# A nanobody against a Prasinovirus acid phosphatase

The target is an acid phosphatase from Prasinovirus, possibly one domain of the full protein. Its binding site spans two helical stretches and the adjoining loops, and the binder is a 118-residue nanobody.

Target sequence: MFGQAGPNDAAMFDIDDTLIWTNGEPNVPIIQLLHKMKALGYKIVIITARPGFDFAVQMTRRQLADYGIVYDYLGFTSAETKTLMKRRLGYNFVVSVGDMPTDWTDSKYYINTSSSGHNYGN

Starting binder: EVQLVESGGGLVQPGGSLRLSCAASGFTFSYYILSWVRQAPGKGLEWIGRINVVGVTDYNPSLKSLVTISRDNSKNTLYLQMNSLRAEDTATYYCARMSGIDPFTYYWGQGTTVTVSS

Predicted complex (target, then binder):
Amino acid sequence: MFGQAGPNDAAMFDIDDTLIWTNGEPNVPIIQLLHKMKALGYKIVIITARPGFDFAVQMTRRQLADYGIVYDYLGFTSAETKTLMKRRLGYNFVVSVGDMPTDWTDSKYYINTSSSGHNYGN
Amino acid sequence: EVQLVESGGGLVQPGGSLRLSCAASGFTFSYYILSWVRQAPGKGLEWIGRINVVGVTDYNPSLKSLVTISRDNSKNTLYLQMNSLRAEDTATYYCARMSGIDPFTYYWGQGTTVTVSS
Repeated sequence: MFGQAGPNDAAMFDIDDTLIWTNGEPNVPIIQLLHKMKALGYKIVIITARPGFDFAVQMTRRQLADYGIVYDYLGFTSAETKTLMKRRLGYNFVVSVGDMPTDWTDSKYYINTSSSGHNYGN
Repeated sequence: EVQLVESGGGLVQPGGSLRLSCAASGFTFSYYILSWVRQAPGKGLEWIGRINVVGVTDYNPSLKSLVTISRDNSKNTLYLQMNSLRAEDTATYYCARMSGIDPFTYYWGQGTTVTVSS
């Protein structure tokens, strides 16, 4: 159970196999968590390893909007550089939600959305 | 069980209007993208349009002036408003739950039949 956010508190979310399954369906419990964290005053930070060129960014923004997913920041970087992006943003990451250990860095708590240890690349 | 049940079809005169409903159950309605599709007798499926989670619509350009899609999340209901109906709008109308990216996982209703005739 998370309390009210302090002024610099953030929650970080990955997209694929976290907010949205690979078949395109919404991961409703995780989207509900995102909405709860927003309502508690947390900054919502989405960081994805999806390609960051213009067309891919527009498609990603469209998909997030289609599912009512809101955010204060949307970042595109490699899995290995997510930690660097978090550090550049300068928030206090209270929770980081994702399916890979690279999602969970520099965060007080984490939520693992991968139960099998599998991802697409395995 | 995911269920989608269309209603409101029937006989209508050319130039008339009709509102179809789609009652949804078995899933968290407000979190899903929804769509209307139709099939005229002897024809293939024709996409009408979709409505996303926040109510933004996207329509088949050939039907855009004739139809309006809306949703009421408090009633778990999707609507299709049709105006200025023509004989060629005679069809069975289906609602569907979209995945957003992968059309192969859609859930479909049984359909409701609209007949436009003098």

On the target, a loop carrying N23, G24, E25 and P26 leads into a helix bearing V28, I31, Q32 and H35. The other helical stretch presents R62, Q63, A65, D66 and Y67, with G68 just beyond. Numbering is sequential along each chain and follows no antibody scheme.

Every structure and binding effect described here is computed, not measured. Each step makes its swaps in the parent sequence, meaning the best design so far.

Step 1. For binding to the target, I33K with T105K is predicted to be very harmful. Binder I33, in CDR1, rests against target Y67, while T105, in CDR3, has no steady partner. The variant cannot be placed reliably on the target, so its contacts are unknown. One plausible cost is putting a charged lysine where a hydrocarbon side chain meets an aromatic ring. The parent sequence stays.

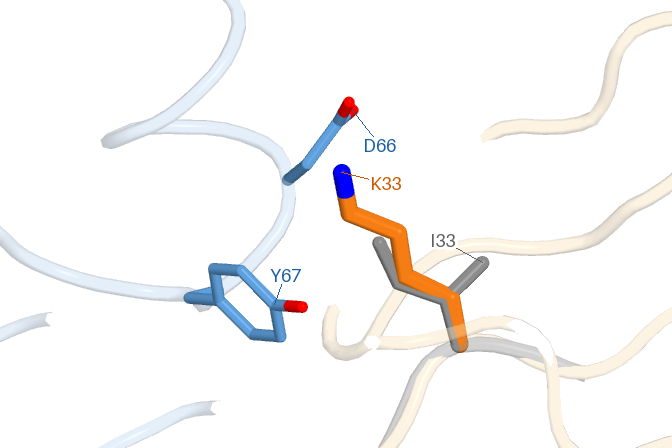
I33K beside target D66 and Y67, with the old side chain gray, the new one orange and target residues blue. These views use one predicted model apiece and draw its polar contacts as dashes; a bond that most other predictions lack is treated as absent in the text.

Step 2. In the I33V and I101Y variant, the binder's predicted hold on the target is stronger. Valine keeps the contact with target Y67 and also meets D66. In CDR3, I101 touches only target G24, whereas tyrosine lies against N23 and G24, pairs backbones with N23 and hydrogen-bonds to Q63. A ring with a polar tip may suit this polar patch, though either swap could contribute. Both enter the parent sequence.

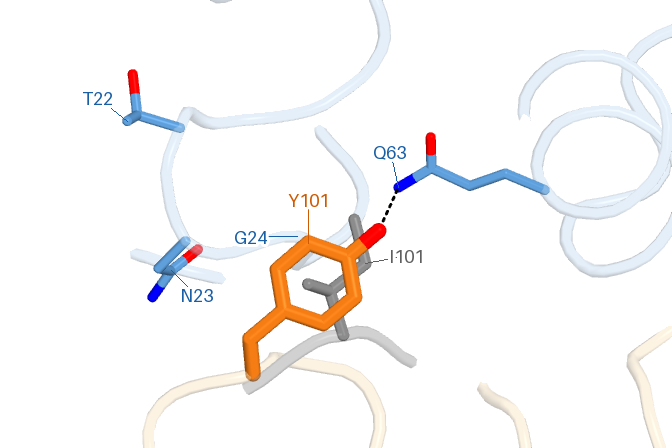
I101Y with target T22, N23, G24 and Q63.

Step 3. Bearing V53I and Y101F, the binder is expected to bind far less strongly. No dependable pose emerges. In the parent sequence, V53 of CDR2 sits against target D66 and Y67 and shares a backbone hydrogen bond with D66, a close fit that isoleucine might crowd. Phenylalanine also lacks the hydroxyl that binder Y101 offers to target Q63. Neither swap is kept.

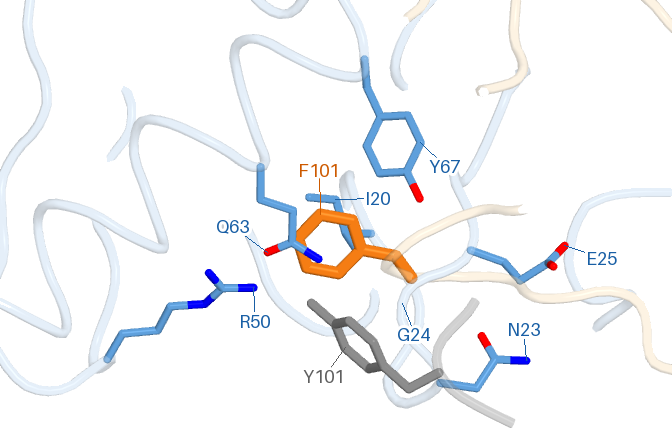
Y101F among target residues including N23, G24, E25, Q63 and Y67.

Step 4. Introducing Y31F and T105G sharply lowers the binder's predicted affinity. Binder Y31 lies along target V28, I31, Q32 and H35 and hydrogen-bonds to H35, while binder T105 now touches target E25. The variant's placement is uncertain, but losing the tyrosine hydroxyl or loosening CDR3 with glycine could each be costly. The parent sequence stands.

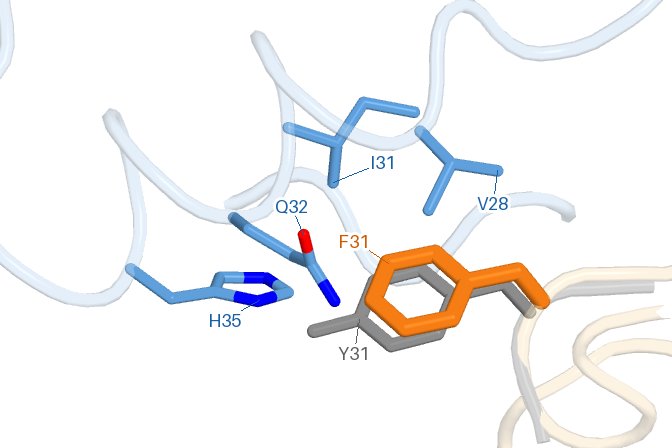
Y31F with target V28, I31, Q32 and H35.

Step 5. The thing to know about G100Y with Y107R is that the pair leaves predicted binding about the same. Binder G100 bonds through its backbone to target E25; tyrosine instead reaches Q63, D66 and Y67, hydrogen-bonding to D66. Binder position 107 has no steady contact either way. The pose shifts, drawing binder Y31 and Y32 toward target E25, while Y31 loses its contacts with target I31 and Q32 and its bond to H35. Gains and losses seem to cancel, and the swaps are dropped.

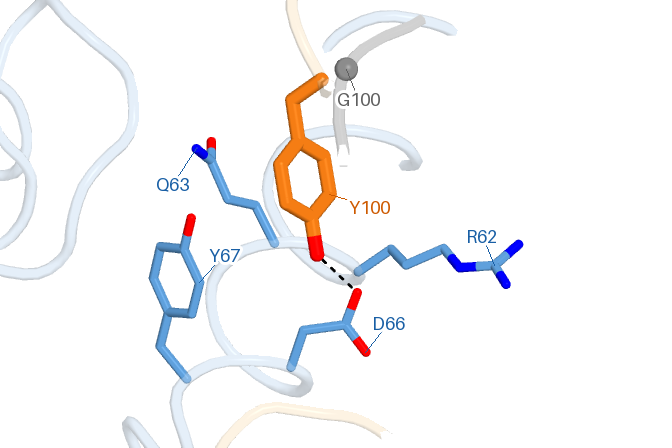
G100Y with target R62, Q63, D66 and Y67.

Step 6. For binding, N52K with Y107V is computed to be severely damaging. Binder N52, in CDR2, nestles against target D66 and hydrogen-bonds to it, while binder Y107 has no lasting contact. Lysine might seem a good match for aspartate, but it is longer than asparagine and may not fit. Without a trustworthy pose, that remains a guess. Both swaps are discarded.

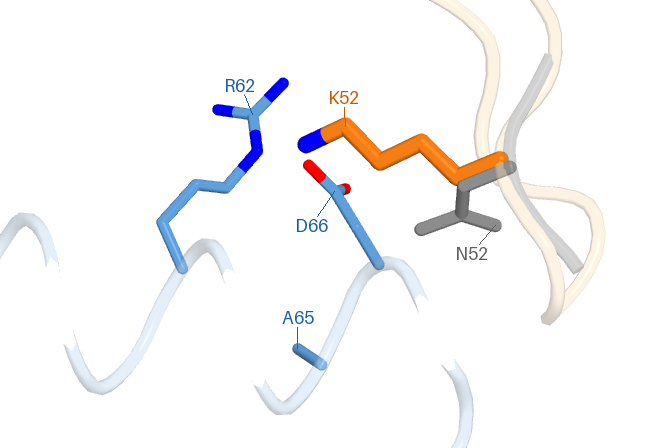
N52K beside target R62, A65 and D66.

Step 7. In the V33L and S99Y variant, the modelled hold on the target is stronger. Leucine keeps valine's partners, target D66 and Y67, and may fill the space better. In CDR3, S99 touches target Y67 and makes a backbone hydrogen bond with it, whereas tyrosine only grazes N23 and E25. Binder Y101 trades its bonds to target N23 and Q63 for one to D66, and binder T28 meets target V28. Both swaps are carried forward, their separate effects unknown.

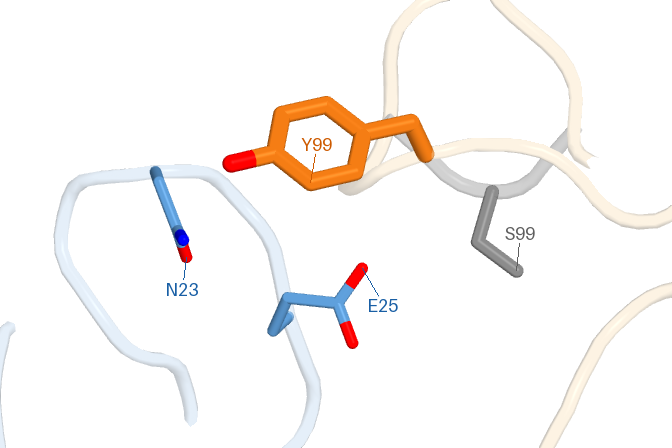
S99Y with target N23 and E25.

Step 8. Bearing Y99S and Y106G, the binder is predicted to bind more strongly. The restored serine replaces tyrosine's glancing contacts with a close approach and a hydrogen bond to target E25. Next door, binder G100 moves its backbone bond from target E25 to the backbone of G24. Binder position 106 has no steady partner before or after, so any effect of glycine is probably indirect, perhaps through the shape of CDR3. This becomes the parent sequence.

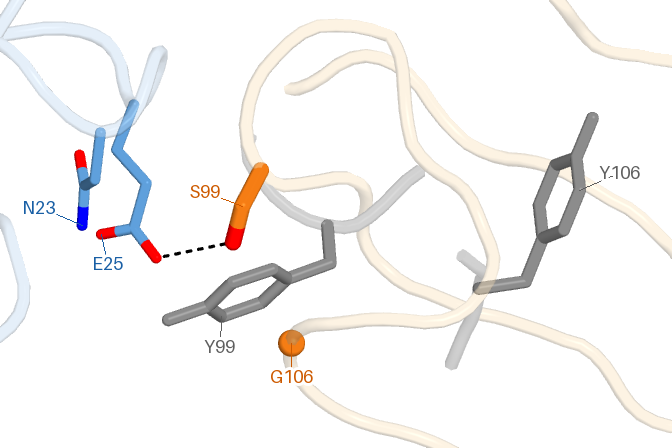
Y99S and Y106G with target N23 and E25.

Step 9. Introducing T28I and S99Y lowers the expected affinity. Binder T28, in CDR1, rests on target V28, but isoleucine merely brushes V28 and Q32. Tyrosine at binder position 99 still touches target E25 without serine's hydrogen bond. This suggests that the gain in step 7 owes more to leucine than to tyrosine, although no variant separates them. The parent sequence is retained.

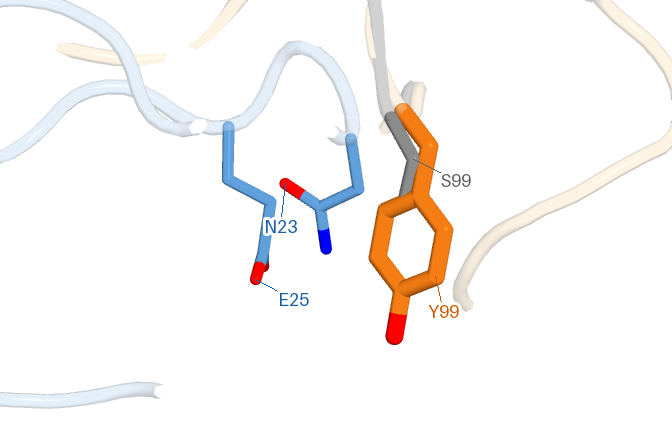
S99Y beside target N23 and E25.

Step 10. The thing to know about F27W with R97W is that the pair greatly weakens the modelled interaction. Binder R97, in CDR3, forms a salt bridge with target E25; tryptophan leans on G24 and E25 but supplies no opposite charge. Binder W27 gains a contact with target Q32, while binder S99 loses its bond to E25 and both CDR1 tyrosines lose some helix contact. Added bulk seems a poor substitute for the charge pair, and neither swap stays.

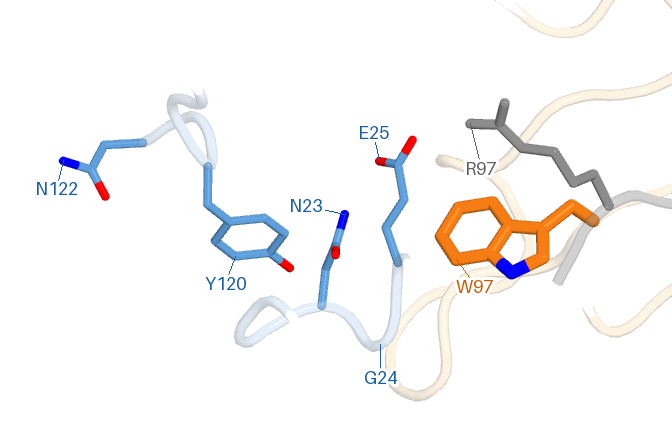
R97W with target N23, G24, E25, Y120 and N122.

Step 11. For binding to the target, S99P with Y101L is predicted to be harmful. Proline touches target N23 and E25 but cannot donate serine's hydrogen bond. Leucine makes no steady contact where tyrosine engages target Q63 and D66. Between them, binder G100 loses its backbone bond to target G24. A salt bridge gained between binder R50 and target D66 apparently does not compensate, and the parent sequence stays.

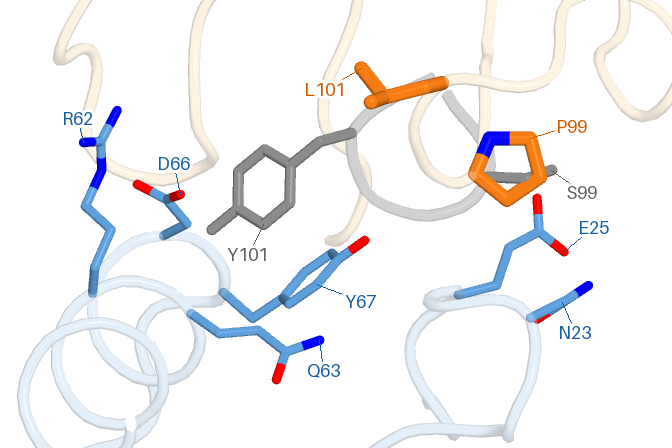
S99P and Y101L with target N23, E25, R62, Q63, D66 and Y67.

Step 12. In the Y31F and S99P variant, the computed hold on the target is weaker. Phenylalanine still covers target V28, I31 and Q32 but no longer reaches H35, presumably for lack of the hydroxyl. Proline lies along target N23, G24 and E25, and again the hydrogen bonds from binder positions 99 and 100 disappear. The variant is set aside.

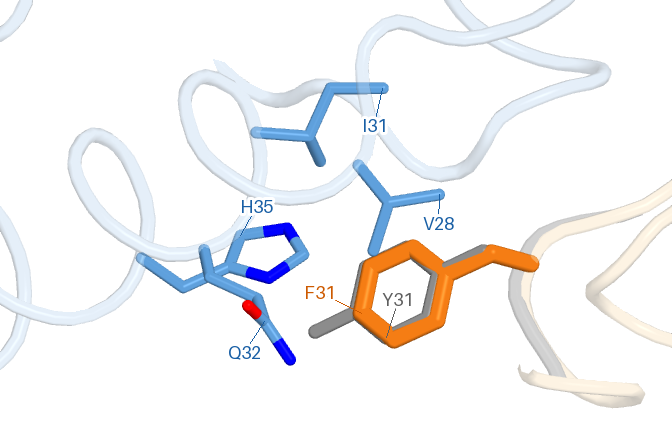
Y31F beside target V28, I31, Q32 and H35.

Step 13. Bearing Y32V and L33H, the binder is expected to bind much less strongly. Binder Y32 covers target P26 and V28, and binder L33 lies against target D66 and Y67. Valine may be too short for the first role and histidine too polar for the second, but there is no reliable pose to check this against. Neither is adopted.

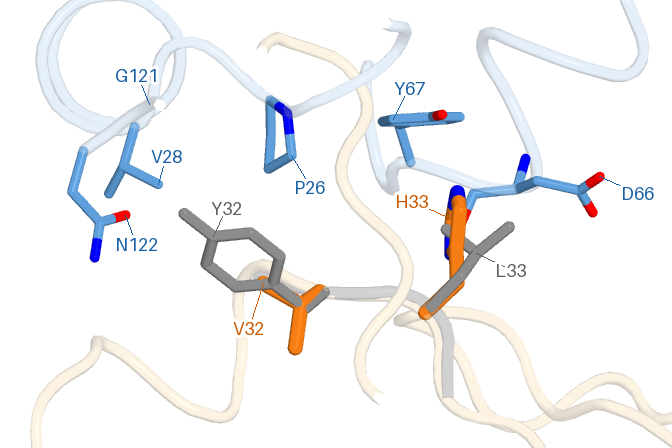
Y32V and L33H with target residues including P26, V28, D66 and Y67.

Step 14. Introducing L33V and Y101S greatly lowers predicted affinity. Valine keeps leucine's partners, but serine loses tyrosine's grip on target Q63 and D66. The bonds from binder S99 and G100 to the target loop also go. A hydroxyl at position 101 seems of little use without a ring to carry it to the surface. The parent sequence is unchanged.

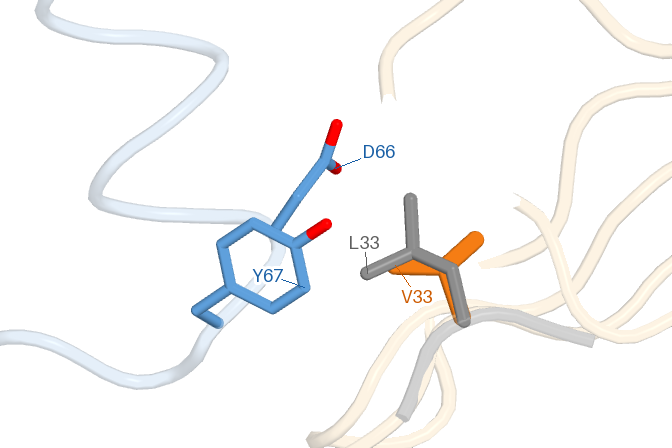
L33V with target D66 and Y67.

Step 15. The thing to know about G26I with Y32T is that the pair strongly weakens the predicted interaction. Binder position 26 makes no steady contact either way, though replacing glycine could strain CDR1. Threonine gives up tyrosine's contacts with target P26 and V28, and binder Y31 slips off target H35. As in step 13, this nonpolar patch may need a large ring. Both swaps are dropped.

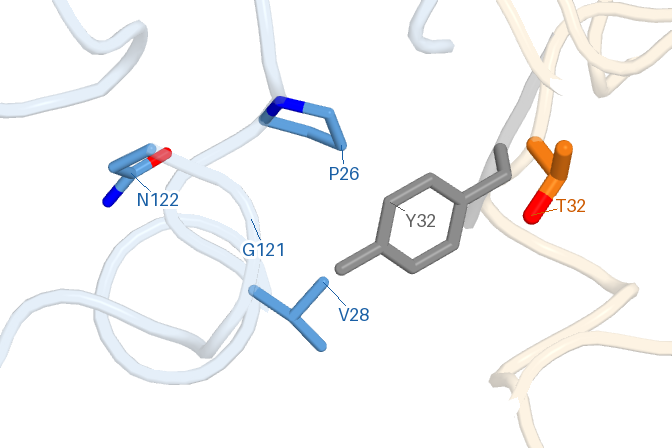
Y32T with target P26, V28, G121 and N122.

Step 16. For binding, Y31F with L33V is computed to be very harmful. Phenylalanine again misses target H35, while valine still touches D66 and Y67. In CDR3, S99 shifts its bond from target E25 to the N23 backbone, G100 releases target G24, and Y101 no longer lies against target D66. Two small trims in CDR1 may thus unsettle another loop. The parent sequence stands.

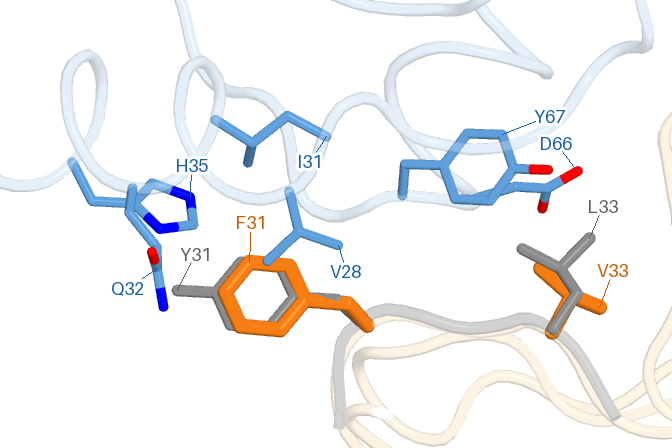
Y31F and L33V with target V28, I31, Q32, H35, D66 and Y67.

Step 17. In the Y31S and Y101N variant, the predicted hold on the target is far weaker. Of the target helix that binder Y31 covers, serine reaches only V28. Asparagine just skims target D66, where binder Y101 makes close contact and a hydrogen bond. Both replacements are polar but probably too short, and neither is kept.

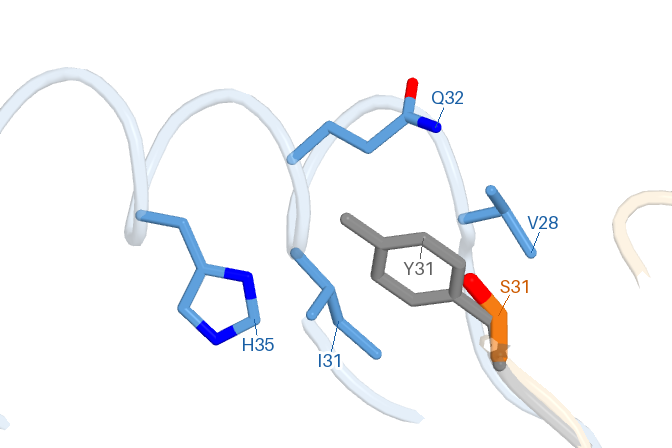
Y31S with target V28, I31, Q32 and H35.

Step 18. Bearing L33V and Y101L, the binder is modelled to bind far less strongly. Valine retains target D66 and Y67, but leucine at 101 only brushes target M59 and D66 and cannot make tyrosine's hydrogen bond. Binder S99 again trades target E25 for the N23 backbone. Hydrophobic bulk alone seems insufficient at 101, though the smaller residue at 33 may share the blame. The parent sequence stays.

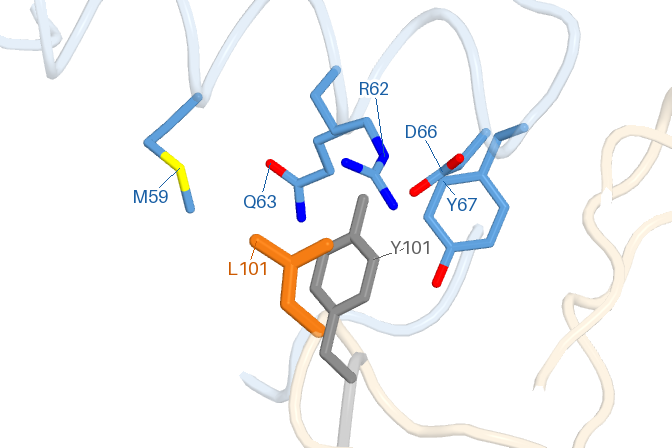
Y101L with target M59, R62, Q63, D66 and Y67.

The best design overall comes from step 8 and differs from the start by I33L, I101Y and Y106G. It is predicted to bind far better than the starting binder, and its interface is modelled with confidence.

Final binder: EVQLVESGGGLVQPGGSLRLSCAASGFTFSYYLLSWVRQAPGKGLEWIGRINVVGVTDYNPSLKSLVTISRDNSKNTLYLQMNSLRAEDTATYYCARMSGYDPFTGYWGQGTTVTVSS

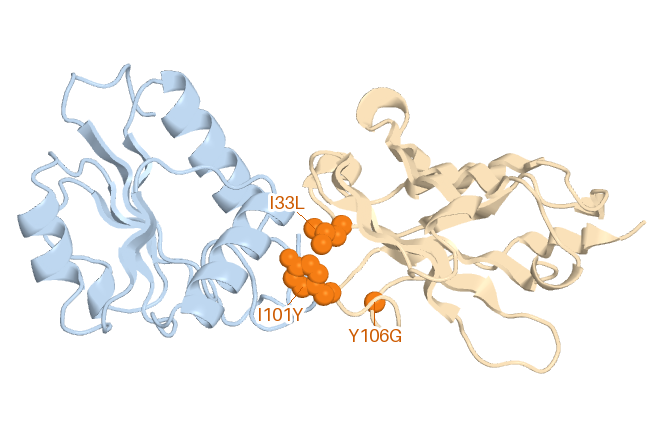
The final complex, with the target pale blue, the binder pale orange and side chains that differ from the start as orange spheres.

Because the swaps come in pairs, the target's preferences at single positions are inferences. In CDR1, the predictions favor tyrosine at 31 to span the target helix from V28 to H35, a large ring at 32 over target P26 and V28, and leucine at 33 against target D66 and Y67. In CDR2, they favor keeping the compact N52 and V53, both hydrogen-bonded to target D66. In CDR3, they favor arginine at 97 and serine at 99 to engage target E25, a backbone bond from position 100 to target G24, and tyrosine at 101 to reach target Q63 and D66.

The predictions disfavor variants that trim the interface tyrosines, put lysine or histidine at 33, enlarge 52 or 53, or give up the charge at 97. A new contact is not enough in itself: the salt bridge from binder R50 to target D66 recurs in variants with weaker predicted binding. What the models favor is close aromatic and aliphatic contact along the helices, with well-placed polar partners for target E25 and D66.